The starting design is a 94-residue helical minibinder that lies against its target through its second and third helices. The target is an ArsR/SmtB family transcription factor from Bacillus. None of these binders has been made or tested, so every structure and outcome here is a computed prediction.

Target sequence: MDELKKEAALLRVLAHPVRLRLLHVLIQSRQCTVTELFHILEVPKSTISQHLTILKSLDVVCSRRKGAEKLYQVHNKTVNRIIQILL

Starting binder: SRERELIRKLIEAREEALAEAEAEEDEEGEEAKFEKVIGFEHAIRVAERWLEEDVDPEEIIDDLEEYRGFLEGSGIVSPKLDEYIDELLEELSQ

Modelled complex:
Amino acid sequence: MDELKKEAALLRVLAHPVRLRLLHVLIQSRQCTVTELFHILEVPKSTISQHLTILKSLDVVCSRRKGAEKLYQVHNKTVNRIIQILL
Amino acid sequence: SRERELIRKLIEAREEALAEAEAEEDEEGEEAKFEKVIGFEHAIRVAERWLEEDVDPEEIIDDLEEYRGFLEGSGIVSPKLDEYIDELLEELSQ
Repeated sequence: MDELKKEAALLRVLAHPVRLRLLHVLIQSRQCTVTELFHILEVPKSTISQHLTILKSLDVVCSRRKGAEKLYQVHNKTVNRIIQILL
Repeated sequence: SRERELIRKLIEAREEALAEAEAEEDEEGEEAKFEKVIGFEHAIRVAERWLEEDVDPEEIIDDLEEYRGFLEGSGIVSPKLDEYIDELLEELSQ
């Protein structure tokens, strides 16, 4: 029962056009900073940060520090497959 | 320590914000409520880890700045959260 709730939450977090666009770019580029995503998607950085935090909250994406910047990438393999099928 | 005291206060403030988000009644904001709830739950878990583990201060600073972006993007205005975030960032920058 709890696993179904987790999977439902995972699908719910994917059901947002900005989050789908973020994931698509991250998969194509393998990893991006917020600044790179800002330039590609032309959405405010605060909006990007909001949605990355939402995705990170369910382990869909992860981040790591590279010098002064933070690099994001898709972590969840199932999500990777879903996005590749849909987009 | 002062750092640990600030982290505990931040956790309490985030728990209060979570409770407020869970109590929201809205007709058009069900998705926003979902996003706020999972975001605050995550932020609380992250801060609890800072107390349990020997976490690099740079990682804490990065997460605090990311969290400020989350608050701004979500339209959340909380002087209490902002104050504790600012105090903790100042403490870690020493």

On the binder's helix 2, Glu30, Glu31 and Glu35 meet the target's Arg12 and Arg19, while Phe34 rests on the target's Ala9, Arg12 and Val13. Further along, Ile38 touches the target's Leu58, and His42 and Arg45 reach its Ser57. On helix 3, the binder's Asp62, Asp63 and Glu66 gather around the target's Lys70, and Phe70 lies against the target's Gln50 and Thr53. Each design is compared with the baseline, meaning the best design so far.

## Design 1

What happens when Phe34Leu replaces an aromatic ring in helix 2 with a branched chain? Computed binding goes down. Leucine keeps the target's Arg12 but loses Ala9 and Val13, suggesting that it is too small to span this patch. The binder's Glu30 and Glu31 also let go of Arg12, and its Phe70 leaves the target's Gln50.

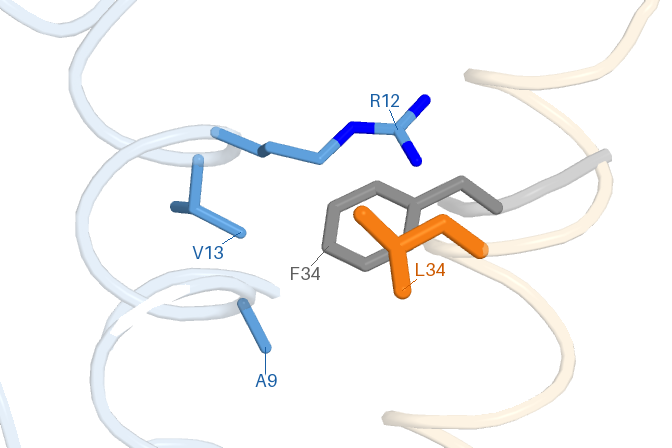
Phe34Leu beside the target's Ala9, Arg12 and Val13, with the old side chain gray, the new one orange and target residues blue. Only one of the repeated predictions is pictured each time, with dashes for its possible hydrogen bonds; the description keeps to bonds found in a majority of the models.

## Design 2

How does Glu31His + Ser74Glu, one edit in each helix, fare? The modelled interface deteriorates sharply, leaving no reliable binding pose. Glu31 forms salt bridges with the target's Arg12 and Arg19 in the baseline, whereas Ser74 only grazes the target's Gln50. One edit removes a negative charge and the other adds one, and their effects cannot be separated.

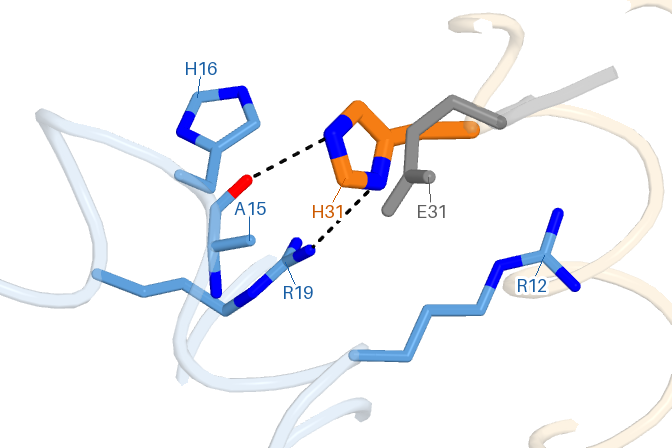
Glu31His with the target's Arg12, Ala15, His16 and Arg19.

## Design 3

What does Phe34Pro do? This design is expected to be a much weaker binder, and it finds no convincing placement. Proline cannot supply the broad face that covers the target's Ala9, Arg12 and Val13. It also lacks a backbone hydrogen-bond donor, so it may distort helix 2.

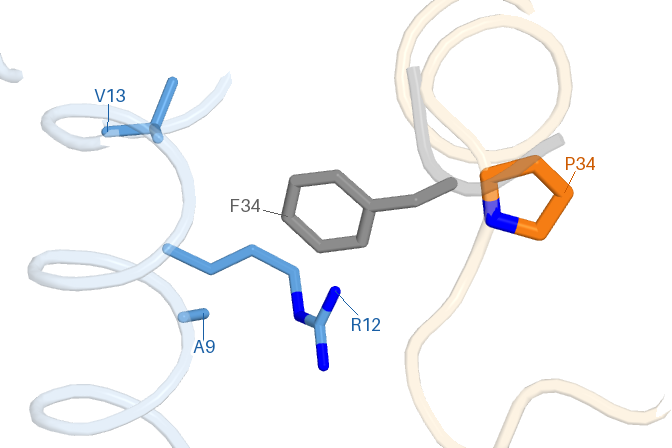
Phe34Pro with the target's Ala9, Arg12 and Val13.

## Design 4

What follows from the charge reversal Glu30Lys? Computed binding falls steeply, and the pose becomes uncertain. In the baseline, Glu30 hydrogen-bonds through its backbone to the target's Arg12. That bond does not itself require glutamate, but losing an acid near this arginine may matter.

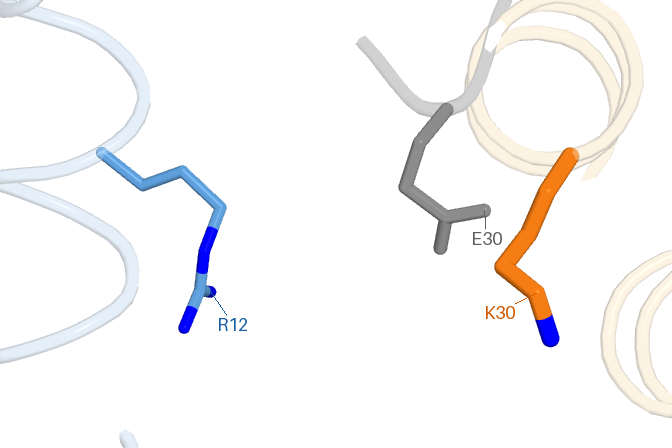
Glu30Lys with the target's Arg12.

## Design 5

How does an acid, Phe34Glu, compare with the ring? The modelled interface deteriorates. Glu34 touches the target's Arg12 and forms a salt bridge with it, but gives up Ala9 and Val13, while the binder's Glu30 and Glu31 lose their bonds to Arg12. The new charge pair apparently cannot repay the lost nonpolar contact.

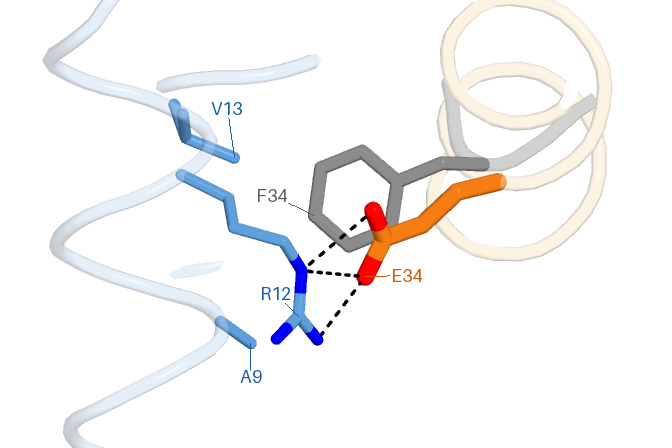
Phe34Glu with the target's Ala9, Arg12 and Val13.

## Design 6

What comes of shortening an acid in helix 3 with Glu58Asp? Computed binding holds about level. Glu58 only brushes the target's Arg65, on a strand, and Asp58 settles against it more fully. The charge is preserved and the added contact brings no clear benefit, so the baseline keeps glutamate.

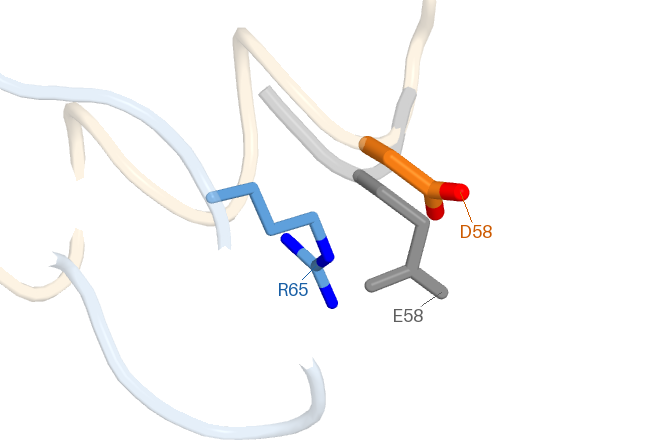
Glu58Asp with the target's Arg65.

## Design 7

Where does Phe34Arg take the design? It is expected to be a weaker binder. Arg34 touches only the target's Arg12, placing two positive charges together. The binder's Glu30 and Glu31 lose their bonds to Arg12, and Ile38 leaves the target's Leu58. Repulsion may contribute, but the loss shared with leucine and glutamate is coverage of the target's Ala9 and Val13.

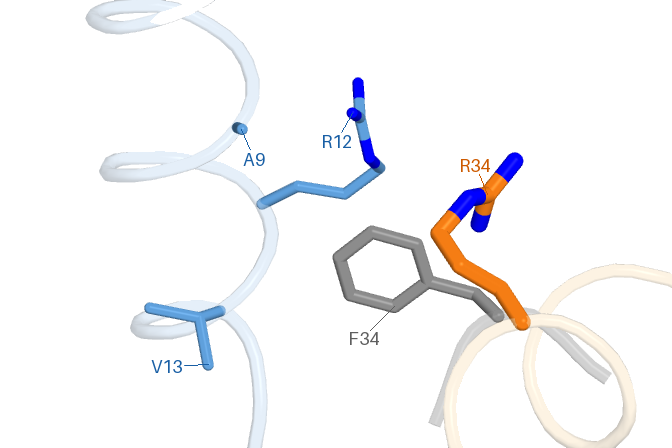
Phe34Arg with the target's Ala9, Arg12 and Val13.

## Design 8

What is the effect of trimming a side chain with Glu31Ala? Computed binding is essentially unchanged, and the edit is not kept. Alanine makes no lasting contact, so the salt bridges to the target's Arg12 and Arg19 disappear, as does the backbone bond from the binder's Glu30. These bridges seem dispensable, perhaps because water competes for exposed charges.

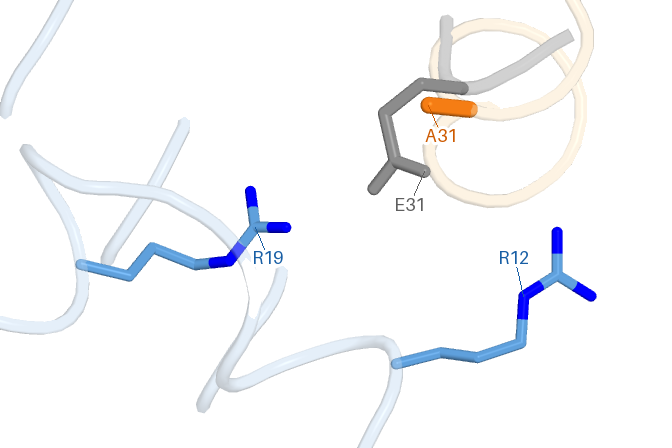
Glu31Ala with the target's Arg12 and Arg19.

## Design 9

How do the neighbouring edits Phe34Leu + Glu35Asp behave together? Computed binding drops. Asp35 retains the salt bridge to the target's Arg19 and the contact with Ile54, but Leu34 hardly reaches the target's Arg12. The binder's Ser74 gains a hydrogen bond to the target's Gln50, while Glu30 and Glu31 release Arg12 and Ile38 loses the target's Leu58. Phe34Leu alone also lowers computed binding, so it could account for this result.

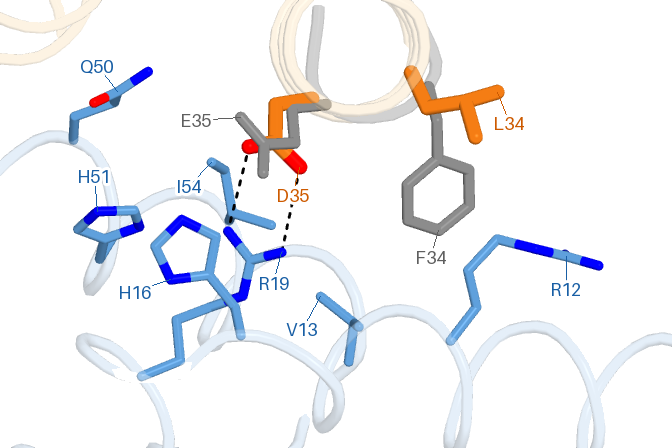
Phe34Leu + Glu35Asp with target residues including Arg12, Val13, Arg19 and Ile54.

## Design 10

What does Glu66Asp change in helix 3? The modelled interface is about as good as before, so the baseline stands. The shorter acid keeps both salt bridges, to the target's Lys56 and Lys70, but neither touches nor hydrogen-bonds to Tyr72. The tyrosine contacts therefore appear to add little.

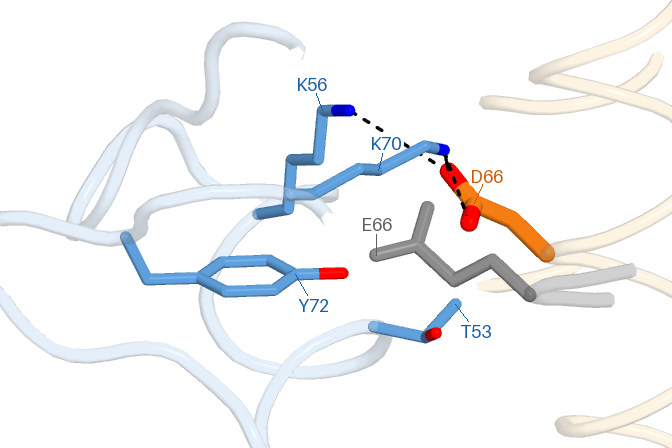
Glu66Asp with the target's Thr53, Lys56, Lys70 and Tyr72.

## Design 11

What if two charges go at once, in Arg45Ser + Glu58Leu? Computed binding stays much the same, and neither edit is adopted. Serine loses the hydrogen bond that Arg45 makes to the backbone of the target's Ser57. Leu58, like the glutamate, just skims the target's Arg65. Neither original side chain looks essential, though opposing effects could cancel.

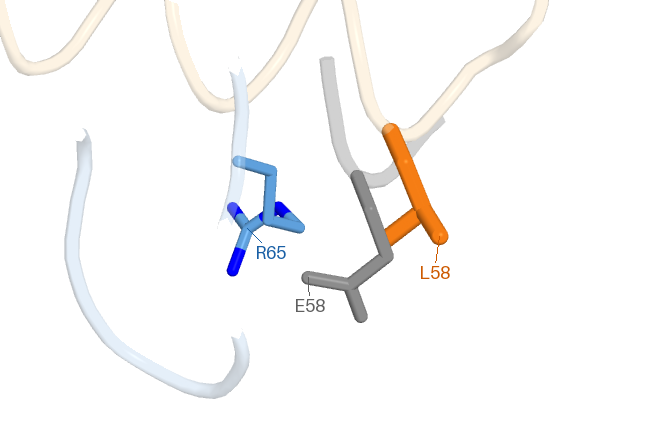
Glu58Leu with the target's Arg65.

## Design 12

What does a change of branching, Ile38Leu, do in helix 2? Computed binding goes up, and this design becomes the baseline. Leu38 rests on the target's Leu58 as isoleucine does, and the binder's His42 and Glu66 now both press against the target's Lys56. Leucine branches farther from the backbone and suits helices well, which may let this stretch sit more snugly.

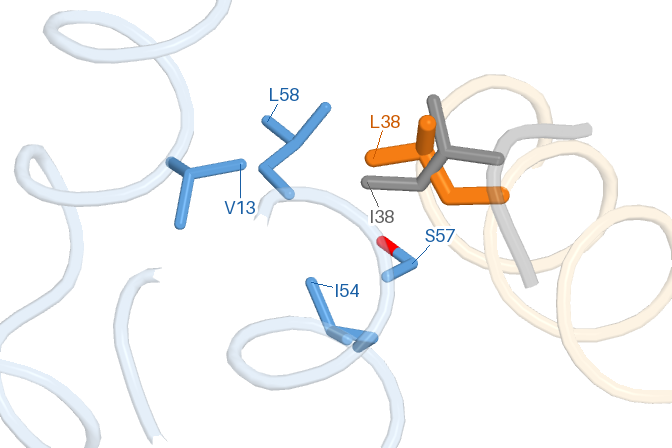
Ile38Leu with the target's Val13, Ile54, Ser57 and Leu58.

## Design 13

How does Glu31Gln + Leu38Phe compare? The design is expected to be a far weaker binder, with no dependable pose. Glutamine removes the charge that pairs with the target's Arg12 and Arg19, and phenylalanine adds bulk where leucine meets the target's Leu58. Since alanine is tolerated at binder position 31, crowding at 38 is plausible, but neither edit is tried alone.

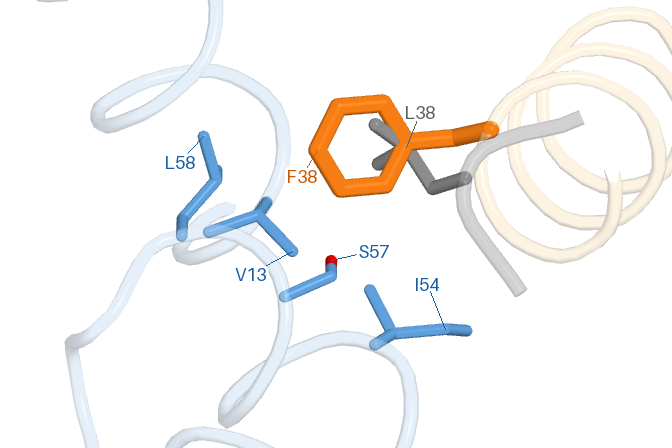
Leu38Phe with the target's Val13, Ile54, Ser57 and Leu58.

## Design 14

What results from His42Glu + Glu66Ile, which adds an acid to helix 2 and takes one from helix 3? The modelled interface improves, and both edits enter the baseline. Glu42 keeps histidine's contacts with the target's Lys56 and Ser57, adds Thr53 and forms a salt bridge with Lys56. Ile66 gives up the bonds to the target's Lys56, Lys70 and Tyr72, and only lightly touches Val34, Ser49, Thr53 and Tyr72.

Nearby, the binder's Glu59 picks up the target's Arg65 and Lys70, Asp62 loses a bridge to Arg65, and Arg45 comes close to the like-charged Lys56. Both lysines thus have new acidic partners, which may help, although neither edit can be credited alone.

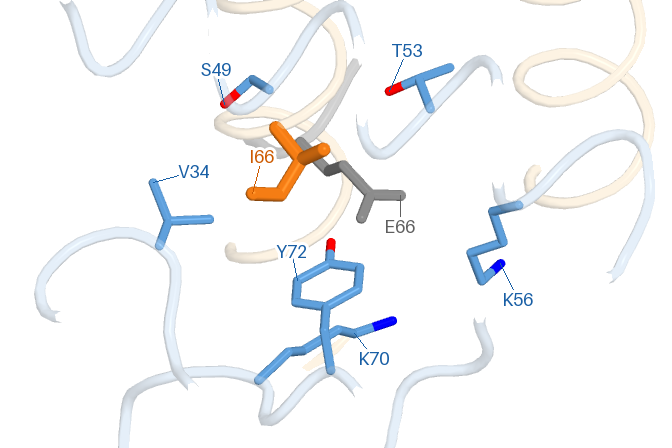
Glu66Ile with the target's Val34, Ser49, Thr53, Lys56, Lys70 and Tyr72.

## Design 15

What happens with Glu30Ala, a small neutral replacement? Computed binding plunges, and no trustworthy pose remains. Glu30 only grazes the target's Arg12 in this baseline, so the contacts do not explain such a large effect. Alanine brings no positive charge, which points to the loss of glutamate itself.

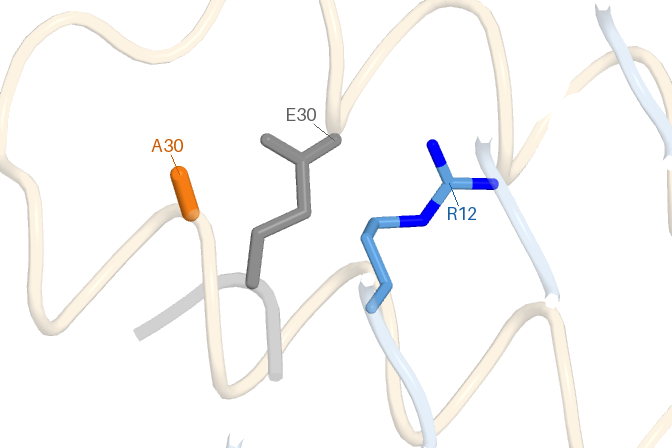
Glu30Ala with the target's Arg12.

## Design 16

How does Glu59Asp play out in helix 3? Computed binding hardly moves, and Glu59 stays. The shorter acid still touches the target's Arg65 and switches its salt bridge from Lys70 to that arginine. The binder's Asp62 also bridges to Arg65, while its Arg49 nears the target's like-charged Lys56. These charge pairings appear roughly interchangeable.

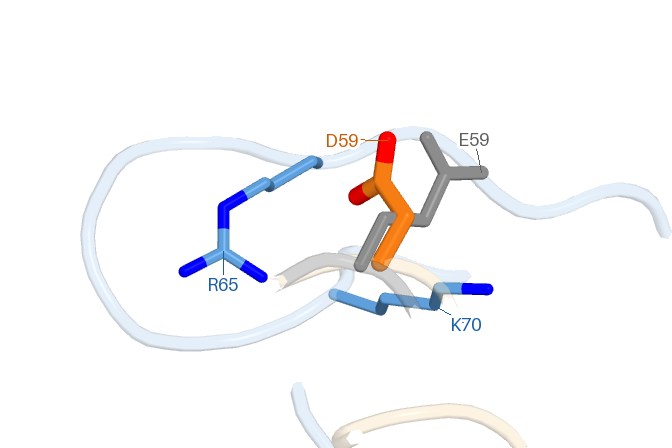
Glu59Asp with the target's Arg65 and Lys70.

## Design 17

What does exchanging an acid for an amide, Glu35Asn, bring? The modelled interface deteriorates. Asn35 still touches the target's Ile54, but offers Arg19 only a hydrogen bond in place of a salt bridge, suggesting that the charge matters. The binder's Glu31 loses the target's Arg12 and Phe34 loses Ala9, although Ser74 gains a hydrogen bond to the target's Gln50.

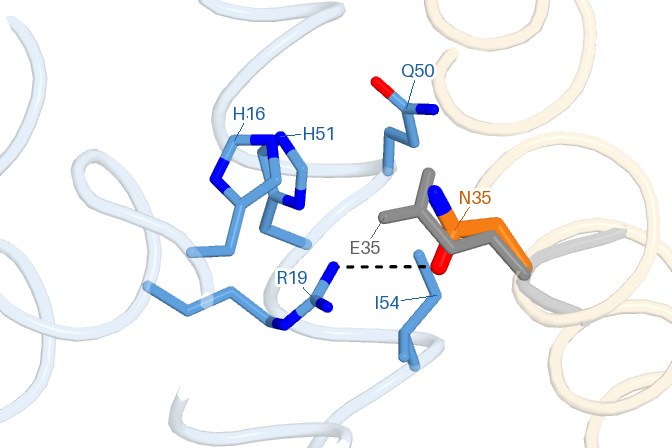
Glu35Asn with the target's His16, Arg19, Gln50, His51 and Ile54.

## Design 18

How does the nonpolar edit Glu30Val fare? A much weaker binder is expected, with no credible pose. Lysine, alanine and valine differ in size and charge, yet all remove the acid near the target's Arg12. Longer-range attraction or support for the start of helix 2 might be involved, since the slight direct contact explains little.

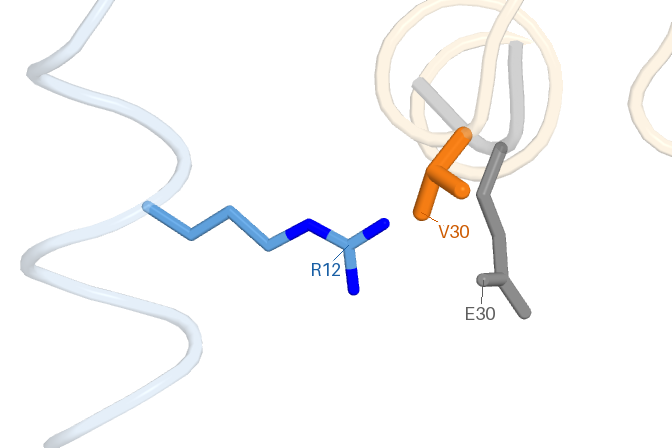
Glu30Val laid onto the earlier design's pose, with the target's Arg12.

## Design 19

What does Val46Ala do in helix 2? Computed binding rises, making this the new baseline. Valine just brushes the target's Lys56, and alanine has no persistent contact. The binder's Arg45 no longer crowds the charge of Lys56, and its Asp62 regains the target's Arg65, while Glu59 releases Arg65 and Lys70. Reduced repulsion and alanine's preference for helices may both contribute.

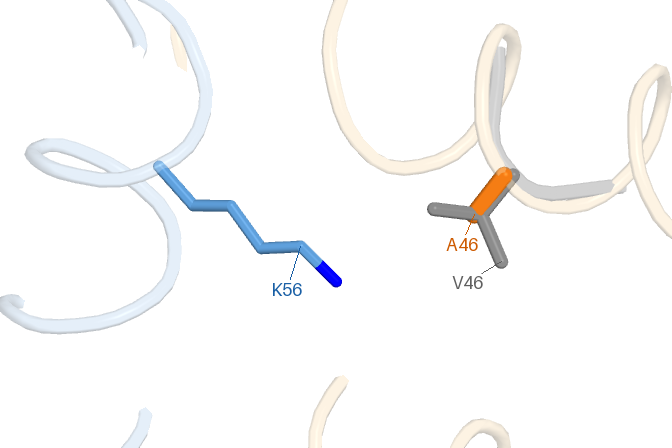
Val46Ala with the target's Lys56.

## The resulting binder

The best design overall carries Ile38Leu + His42Glu + Val46Ala + Glu66Ile. It is expected to be a much stronger binder than the start, and its interface is modelled with confidence.

Final binder: SRERELIRKLIEAREEALAEAEAEEDEEGEEAKFEKVLGFEEAIRAAERWLEEDVDPEEIIDDLEIYRGFLEGSGIVSPKLDEYIDELLEELSQ

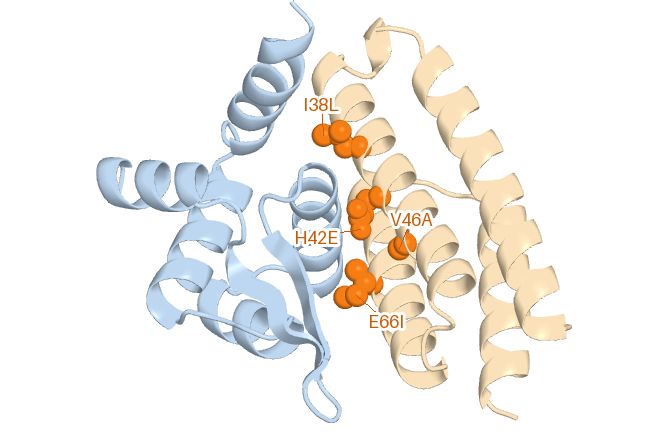
The whole final complex, with the target pale blue, the binder pale orange and side chains that differ from the start as orange spheres.

The predictions favor a helix 2 that combines nonpolar packing with acids facing the target's basic residues. Phenylalanine at binder position 34 covers the target's Ala9, Arg12 and Val13, and leucine at 38 fits against its Leu58. The binder's Glu30 belongs near Arg12, and an acid at 35 beside the target's Arg19. Glutamate at 42, favored together with isoleucine at 66, pairs with the target's Lys56. Alanine is preferred at 46, next to the binder's Arg45, which now bonds to the target's Asp59 and Lys56 backbone.

Helix 3 appears more forgiving. Its Glu58, Asp62 and Asp63 meet the target's Arg65 and Lys70, while Tyr67 and Phe70 lie over the target's Thr53, and shortening the acid at 58, 59 or 66 changes little. The predictions argue against replacing Phe34 or Glu30, against neutralizing position 35 and, less certainly, against a bulky ring at 38.